Student: The target is a blue (type 1) copper domain-containing protein from Flavobacteriaceae: MISLKTKRLLQFVFVLGIGIPAIAQGTPKKYKVEIRKMKFIPANISVKKGDTIVWINKDFYPHDVTDEKNRAWSSKQFGQNETWSKVITKDEDYFCDLHKTMKGTIRVNK

The starting nanobody, numbered sequentially rather than by an antibody scheme: QVQLQESGGGLVQAGGSLRLSCAASGNISVTDDMGWYRQAPGKEREFVAAILSDGSTYYADSVKGRFTISRDNAKNTVYLQMNSLKPEDTAVYYCASDTLPYWGQGTQVTVSS

This is the structural model for those sequences.
């Protein structure tokens, strides 16, 4: 039985030999945006870089979440009670391409 | 409690037409957002058409130009006129309402080639 030696060696190497720099990063969070009655709720949200937004469609007909600037990203259509999520790395302006007056914003806190 | 009843399905040849009806009970007004979904065997339910309270209509790309959603407020009924039917339109068609979490019972549409 050889497993005990392997565990000790691995534990000592990580505990004693390698100092990993402490990075002051918050735990990534998830935020919900509801889609209901042709609106994003909340329409404007602030998050930290690396946080996730989860959109849930509460209308019975489909919606999407599409990059307003140049359509660089899109959820594609999703139906009632379906969700789509995105990890946020920068400020975004978005809309529903099916219903172009539906708009929302994401801002990354500094 | 069932408050939406679909009818008008059946067997039709490709290229044919059908008109589906969705009769709503008094607790549901068809002046709200109303719509149709369909589900083929072994597939996810998919959106077909909606008519919103302001009269705007929306269609799945696969049915645009062939299907027309409408409503008759006096009869509390929503319709789906389906023209130029294709075998790919074979499914159970469900009426939906924004005011309830329920779907109707569905009506079978079968399009033979």
């Amino acid at each position: 039985m050889i497993s005990l030696k392997t565990k000790r060696l691995l534990q000592f190497v990580f505990v004693l030999g390698i100092g990993i720099p402490a990075i002051a990063q918050g735990t990534p969070k998830k935020y919900k945006v509801e889609i209901r009655k042709m609106k994003f709720i909340p329409a404007n949200i602030s998050v930290k870089k690396g946080d996730t937004i989860v959109w849930i469609n509460k209308d019975f007909y489909p919606h999407d979440v599409t990059d307003e600037k140049n359509r660089a990203w899109s959820s594609k259509q999703f139906g009632q009670n379906e969700t789509w999520s995105k990890v946020i790395t920068k400020d975004e302006d978005y809309f529903c391409d099916l219903h172009k007056t539906m708009k929302g914003t994401i801002r990354v806190n500094k | 409690q069932v408050q939406l009843q679909e009818s008008g399905g059946g067997l039709v040849q490709a290229g044919g037409s059908l008109r589906l009806s969705c009769a709503a009970s008094g607790n549901i007004s068809v002046t709200d957002d109303m719509g149709w979904y369909r589900q083929a065997p072994g597939k996810e339910r998919e959106f077909v058409a909606a008519i919103l309270s302001d009269g705007s209509t929306y269609y799945a790309d696969s049915v645009k130009g062939r299907f027309t959603i409408s409503r008759d407020n006096a009869k509390n009924t929503v319709y789906l006129q389906m023209n130029s039917l294709k075998p790919e339109d074979t499914a159970v068609y469900y009426c939906a309402s924004d005011t309830l979490p329920y779907w109707g019972q569905g009506t079978q549409v079968t399009v033979s080639s």

Tutor: All structures and binding changes here are computed predictions, not measurements.

Student: True or false: the binder mutation D33K would favor binding.

Tutor: False; it is predicted to disfavor binding. D33 in CDR1 lies against target F60 and Y61 and hydrogen-bonds to Y61. Lysine cannot accept that bond, which may be why no reliable pose emerges.

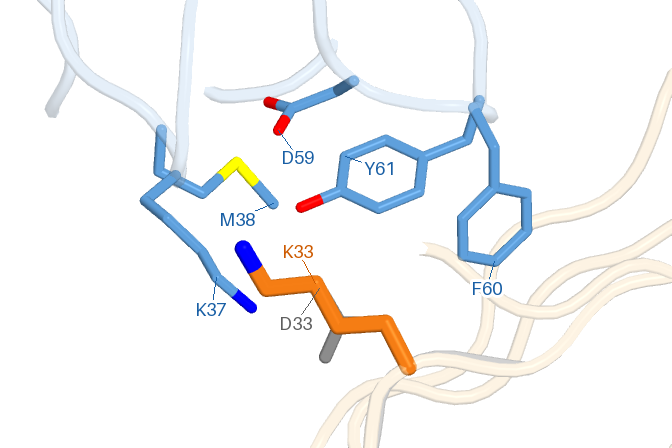
D33K on the starting pose near target F60 and Y61, with the old side chain gray, the new orange and target residues blue. The close-ups each come from a single predicted structure, whose polar contacts are dashed; the description keeps to bonds found in a majority of the models.

Student: How does L52Y+S56D+D98K affect affinity?

Tutor: Predicted affinity increases, and the pose shifts. In CDR2, L52 touched target M38 and Y61; Y52 rests on target K37 and hydrogen-bonds to D59 and Y61. D56 forms a salt bridge with K37, where serine had no steady contact. In CDR3, D98 bridged to K37 but sat near the like-charged D59; K98 meets target K58, though close to positive R36. Binder D33 trades Y61 for a salt bridge with R36. No single mutation can take the credit, and all three enter the baseline.

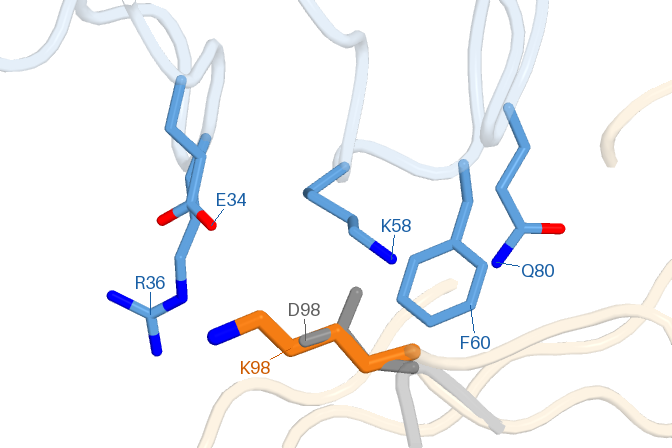
D98K near target R36 and K58, with the old binder laid onto the new pose.

Student: Does K98E+T99S sacrifice binding strength?

Tutor: Yes, predicted strength falls sharply, with no dependable pose. Binder T99 only grazed target N81, and an acid at 98 might seem to suit target R36, so the contacts don't explain this.

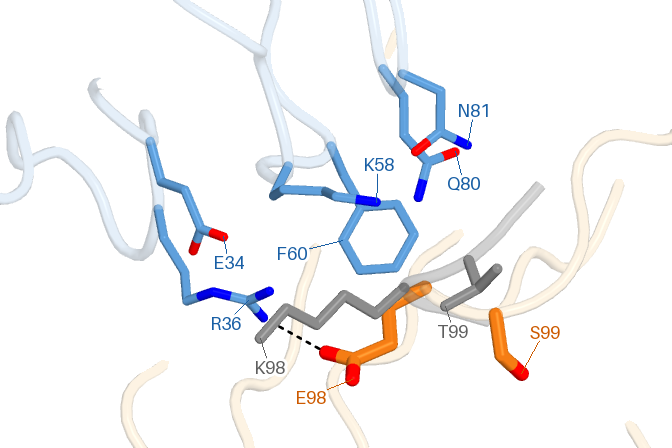
K98E+T99S near target E34, R36, K58 and N81.

Student: True or false: Y52F+Y58D would favor binding.

Tutor: False; it is predicted to disfavor binding strongly, leaving the pose uncertain. Phenylalanine lacks Y52's hydrogen-bonding hydroxyl, and aspartate replaces a CDR2 ring that lay against target Y61. Either loss could be responsible.

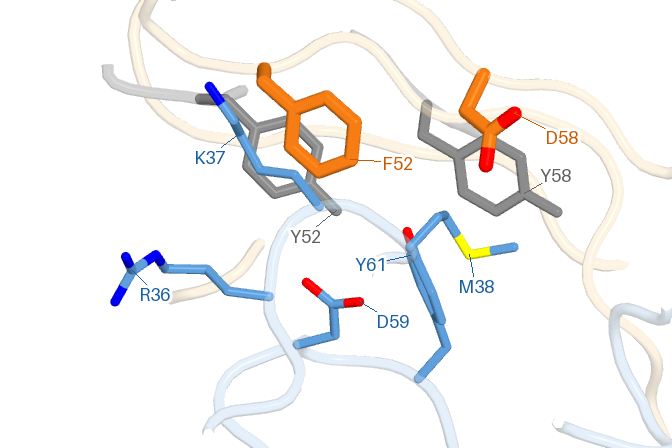
Y52F+Y58D near target K37, D59 and Y61.

Student: What does G35V+L100N do to affinity?

Tutor: Predicted affinity decreases. In CDR1, G35 barely reached target F60; valine presses against it, while binder A96 loses F60 and S97 loses its backbone hydrogen bond to target Q80. Position 100 has no steady contact either way, so crowding by valine is plausible.

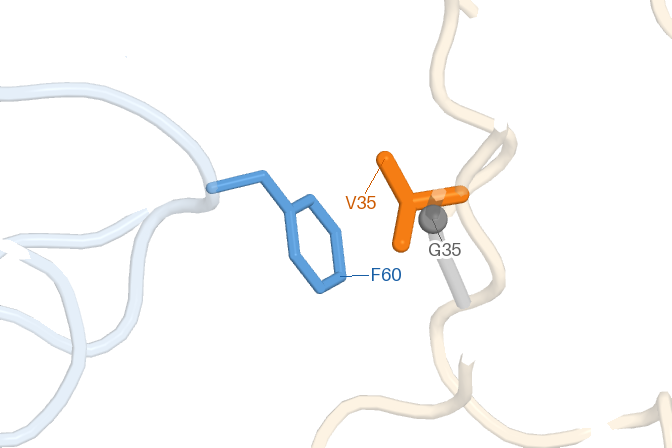
G35V beside target F60.

Student: Does G35D+Y58F cost binding strength?

Tutor: Yes, a great deal in the model, which finds no convincing pose. Binder 58 keeps its ring, so I suspect the charge placed beside nonpolar target F60, but the two effects aren't separated.

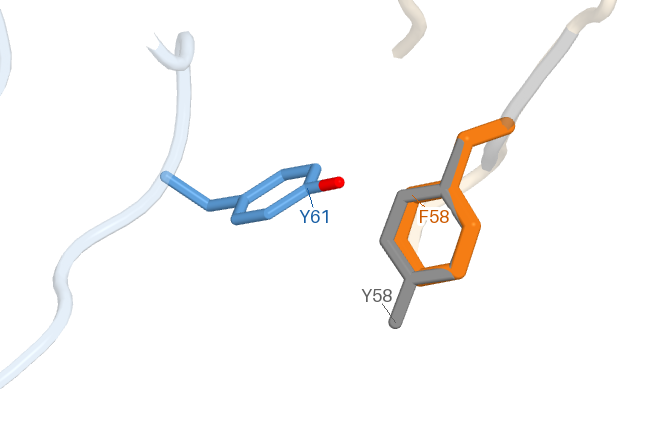
Y58F on the baseline pose beside target Y61.

Student: True or false: G35N alone would favor binding.

Tutor: False; predicted binding is far weaker, without a trustworthy pose. Even a neutral side chain is costly here, suggesting that glycine leaves room for target F60.

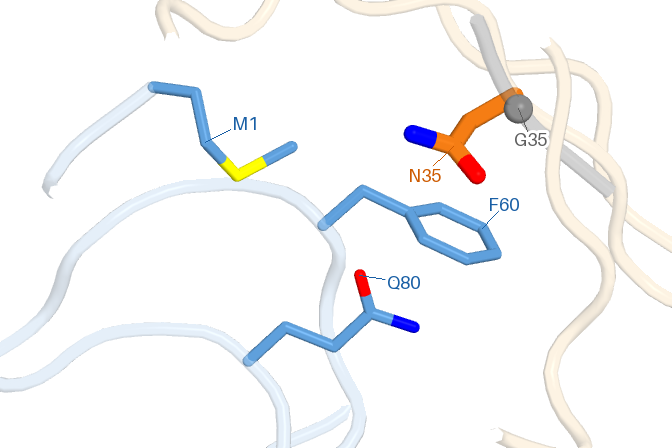
G35N near target F60 and Q80.

Student: Evaluate the effect of G35K+S97N on affinity.

Tutor: Computed affinity drops steeply, and no pose is secure. Binder S97 bonded to target Q80 through a backbone hydrogen bond, which asparagine could retain. A long, charged lysine beside target F60 is the likelier problem.

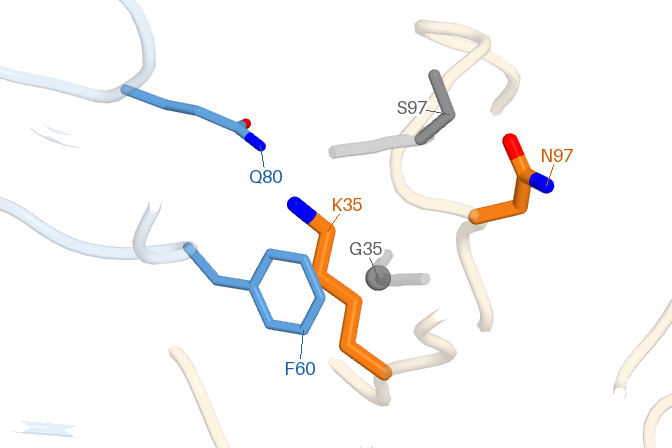
G35K+S97N near target F60 and Q80.

Student: Does Y52E+A96Y+L100Y sacrifice strength?

Tutor: Yes, the predicted loss is large, and the pose is unresolved. Glutamate removes the Y52 ring and brings negative charge toward target D59. Tyrosine at binder 96 may crowd target F60, which alanine already touched. L100 had no stable contact to lose.

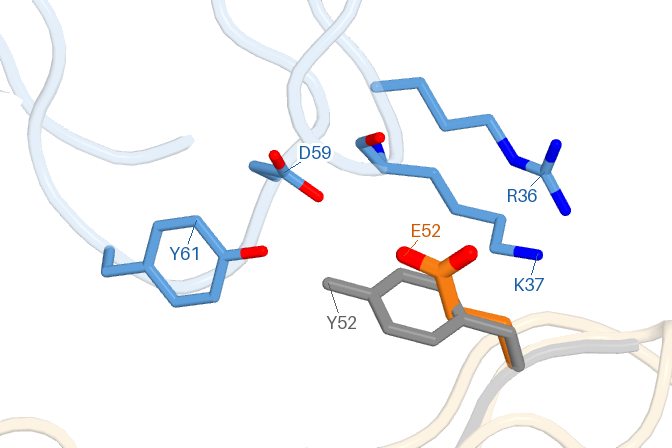
Y52E on the baseline pose near target K37, D59 and Y61.

Student: True or false: Y52I would favor binding.

Tutor: False; it is predicted to disfavor binding greatly, with no reliable pose. Isoleucine is hydrophobic but cannot hydrogen-bond to target D59 or Y61. Together with the phenylalanine and glutamate variants, this suggests the site wants both ring and hydroxyl.

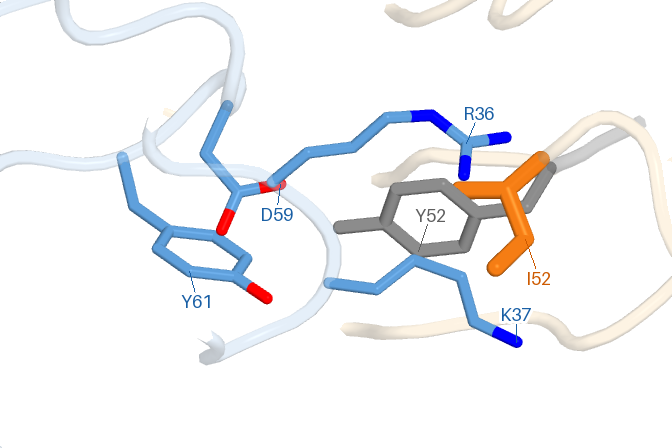
Y52I on the baseline pose near target K37, D59 and Y61.

Student: How does G35N+S53N affect affinity?

Tutor: Predicted affinity decreases, and the pose is again uncertain. Binder S53 in CDR2 hydrogen-bonded to target R36, but G35N is harmful by itself, so we learn little about position 53.

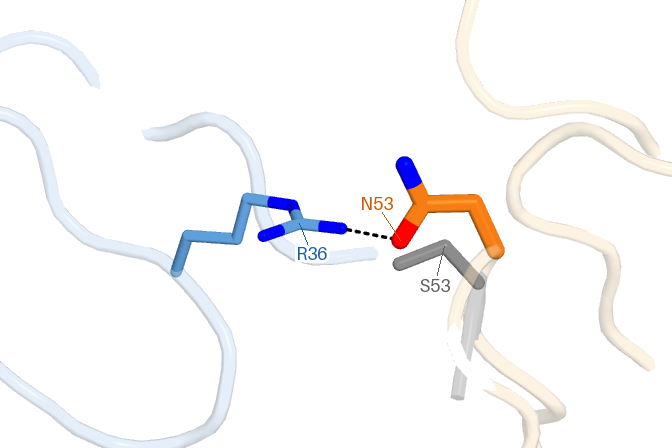
S53N beside target R36.

Student: Does D33F+S53Q+Y58K give up strength?

Tutor: Yes, heavily in the prediction, with no credible pose. The mutations remove D33's salt bridge to target R36, alter that arginine's hydrogen-bond partner at 53, and take away the ring against target Y61. Their shares are unknown.

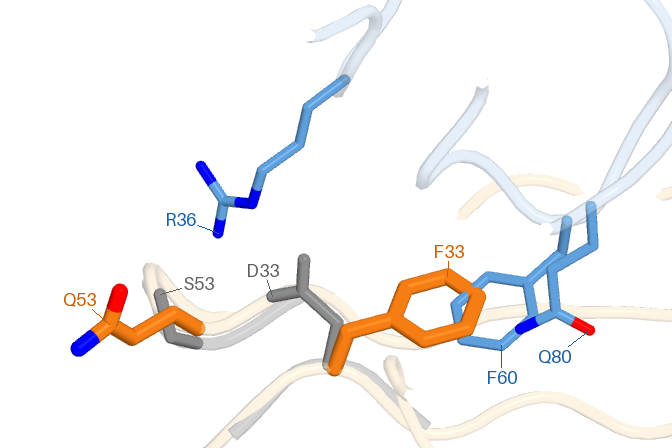
D33F+S53Q on the baseline pose near target R36 and F60.

Student: True or false: D56N+Y58R+L100I would favor binding.

Tutor: False; modelled binding is much weaker, and no pose is dependable. Asparagine cannot keep D56's salt bridge to target K37, and arginine replaces Y58's ring with positive charge. Both probably matter more than the conservative swap at 100.

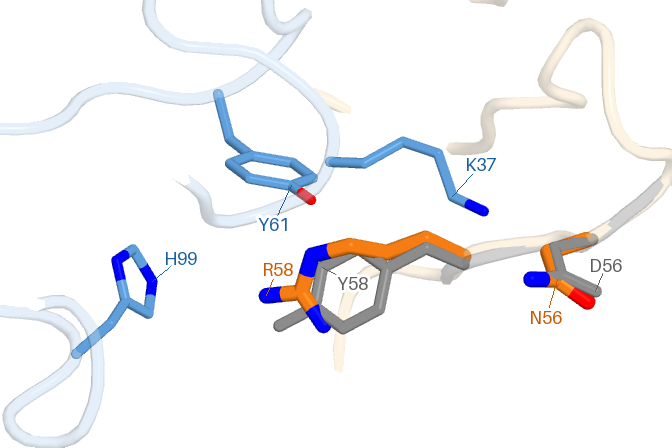
Y58R+D56N on the baseline pose near target K37, Y61 and H99.

Student: Evaluate the effect of D33S+Y58F.

Tutor: Predicted affinity falls a long way, without a settled pose. Serine gives up the charge pairing with target R36. Y58F is never tried alone, so its missing hydroxyl could also contribute.

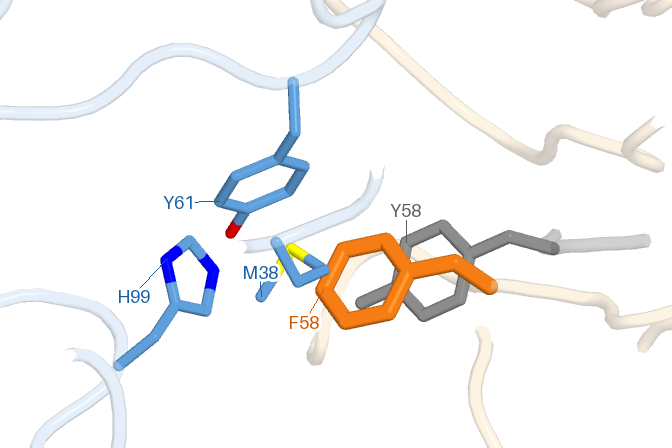
Y58F near target M38, Y61 and H99.

Student: Does T99E+L100G sacrifice strength?

Tutor: No, predicted strength improves. E99 only brushes target Q80 and N81, but binder G100 and K98 both gain backbone hydrogen bonds to N81. Glycine's flexibility may let CDR3 settle there, though neither mutation is isolated. Both join the baseline.

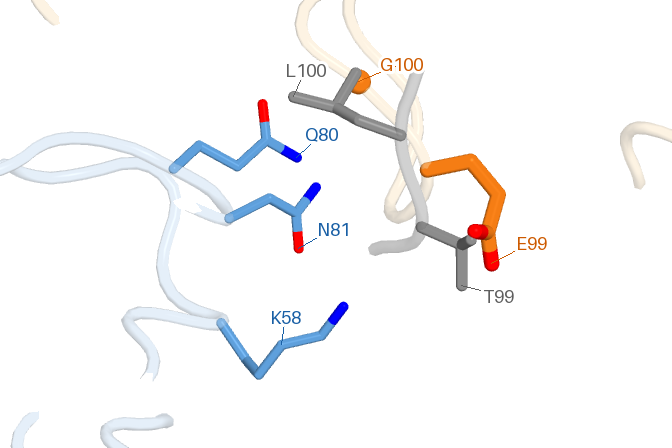
L100G+T99E near target K58, Q80 and N81.

Student: True or false: S53D+S97N would favor binding.

Tutor: True, in the prediction. Binder 53 goes from a hydrogen bond to a salt bridge with target R36, a plausible source of the gain. N97 keeps the backbone bond to target Q80, and the binder's framework Y37 adds a hydrogen bond to Q80. The pair carries forward.

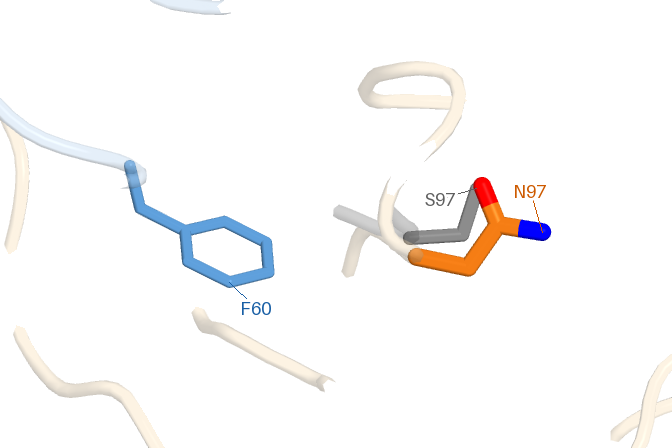
S97N near target F60.

Student: What does A50L do to affinity?

Tutor: Predicted affinity increases. Alanine at this CDR2 position touched only target F60; leucine reaches Y61 too, probably filling nonpolar space beside both rings. It enters the baseline.

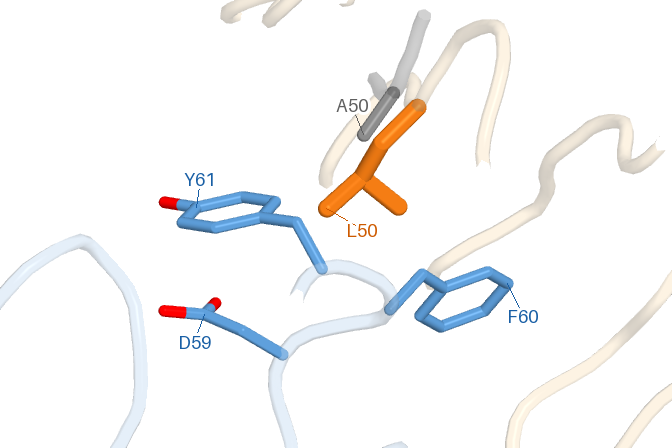
A50L near target D59, F60 and Y61.

Student: Does L50S+E99Q sacrifice strength?

Tutor: Yes, predicted strength declines. Serine keeps target F60 but loses Y61, and binder Y52 loses its hydrogen bond to Y61. Q99 gains a backbone bond to target N81, evidently not enough to compensate. The baseline stays.

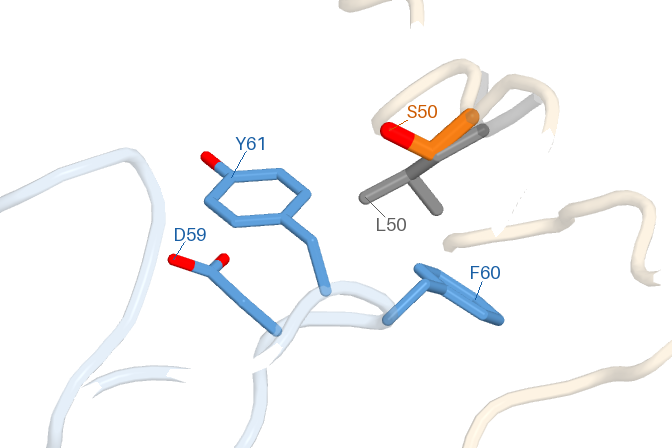
L50S near target D59, F60 and Y61.

Student: Which design is best overall?

Tutor: The one carrying A50L+L52Y+S53D+S56D+S97N+D98K+T99E+L100G, with a confidently modelled interface and far better predicted binding than the start: QVQLQESGGGLVQAGGSLRLSCAASGNISVTDDMGWYRQAPGKEREFVALIYDDGDTYYADSVKGRFTISRDNAKNTVYLQMNSLKPEDTAVYYCANKEGPYWGQGTQVTVSS

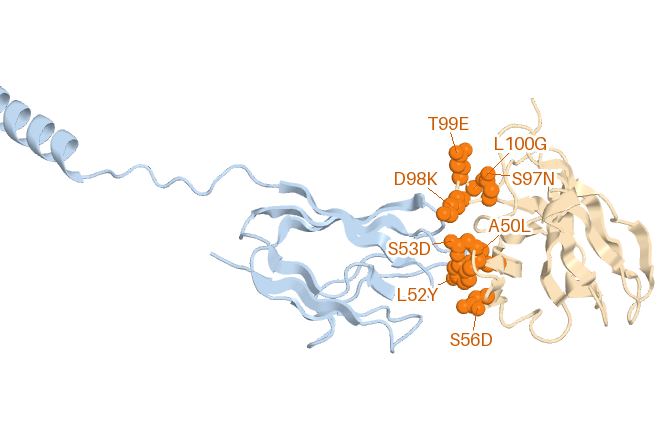
The final complex, with the target pale blue, the binder pale orange and side chains that differ from the start as orange spheres.

Student: What does this target want from a binder?

Tutor: The predictions favor nonpolar and aromatic side chains around the target's F60 and Y61 loop: binder Y37, F47, L50, Y58 and a small A96, with glycine at 35 apparently leaving room. Tyrosine at 52 supplies both packing and hydrogen bonds to target D59 and Y61.

They also favor acids facing the target's positive residues: binder D33 and D53 for R36, and D54 and D56 for K37. CDR3 adds backbone hydrogen bonds to target Q80 and N81, with N97, K98 and G100 in that loop.

They argue against adding a side chain at 35 or replacing Y52. On less direct evidence, mostly from combined mutations, they also disfavor removing those acids, shrinking L50, enlarging A96, reversing K98's charge or putting a charge at binder 58.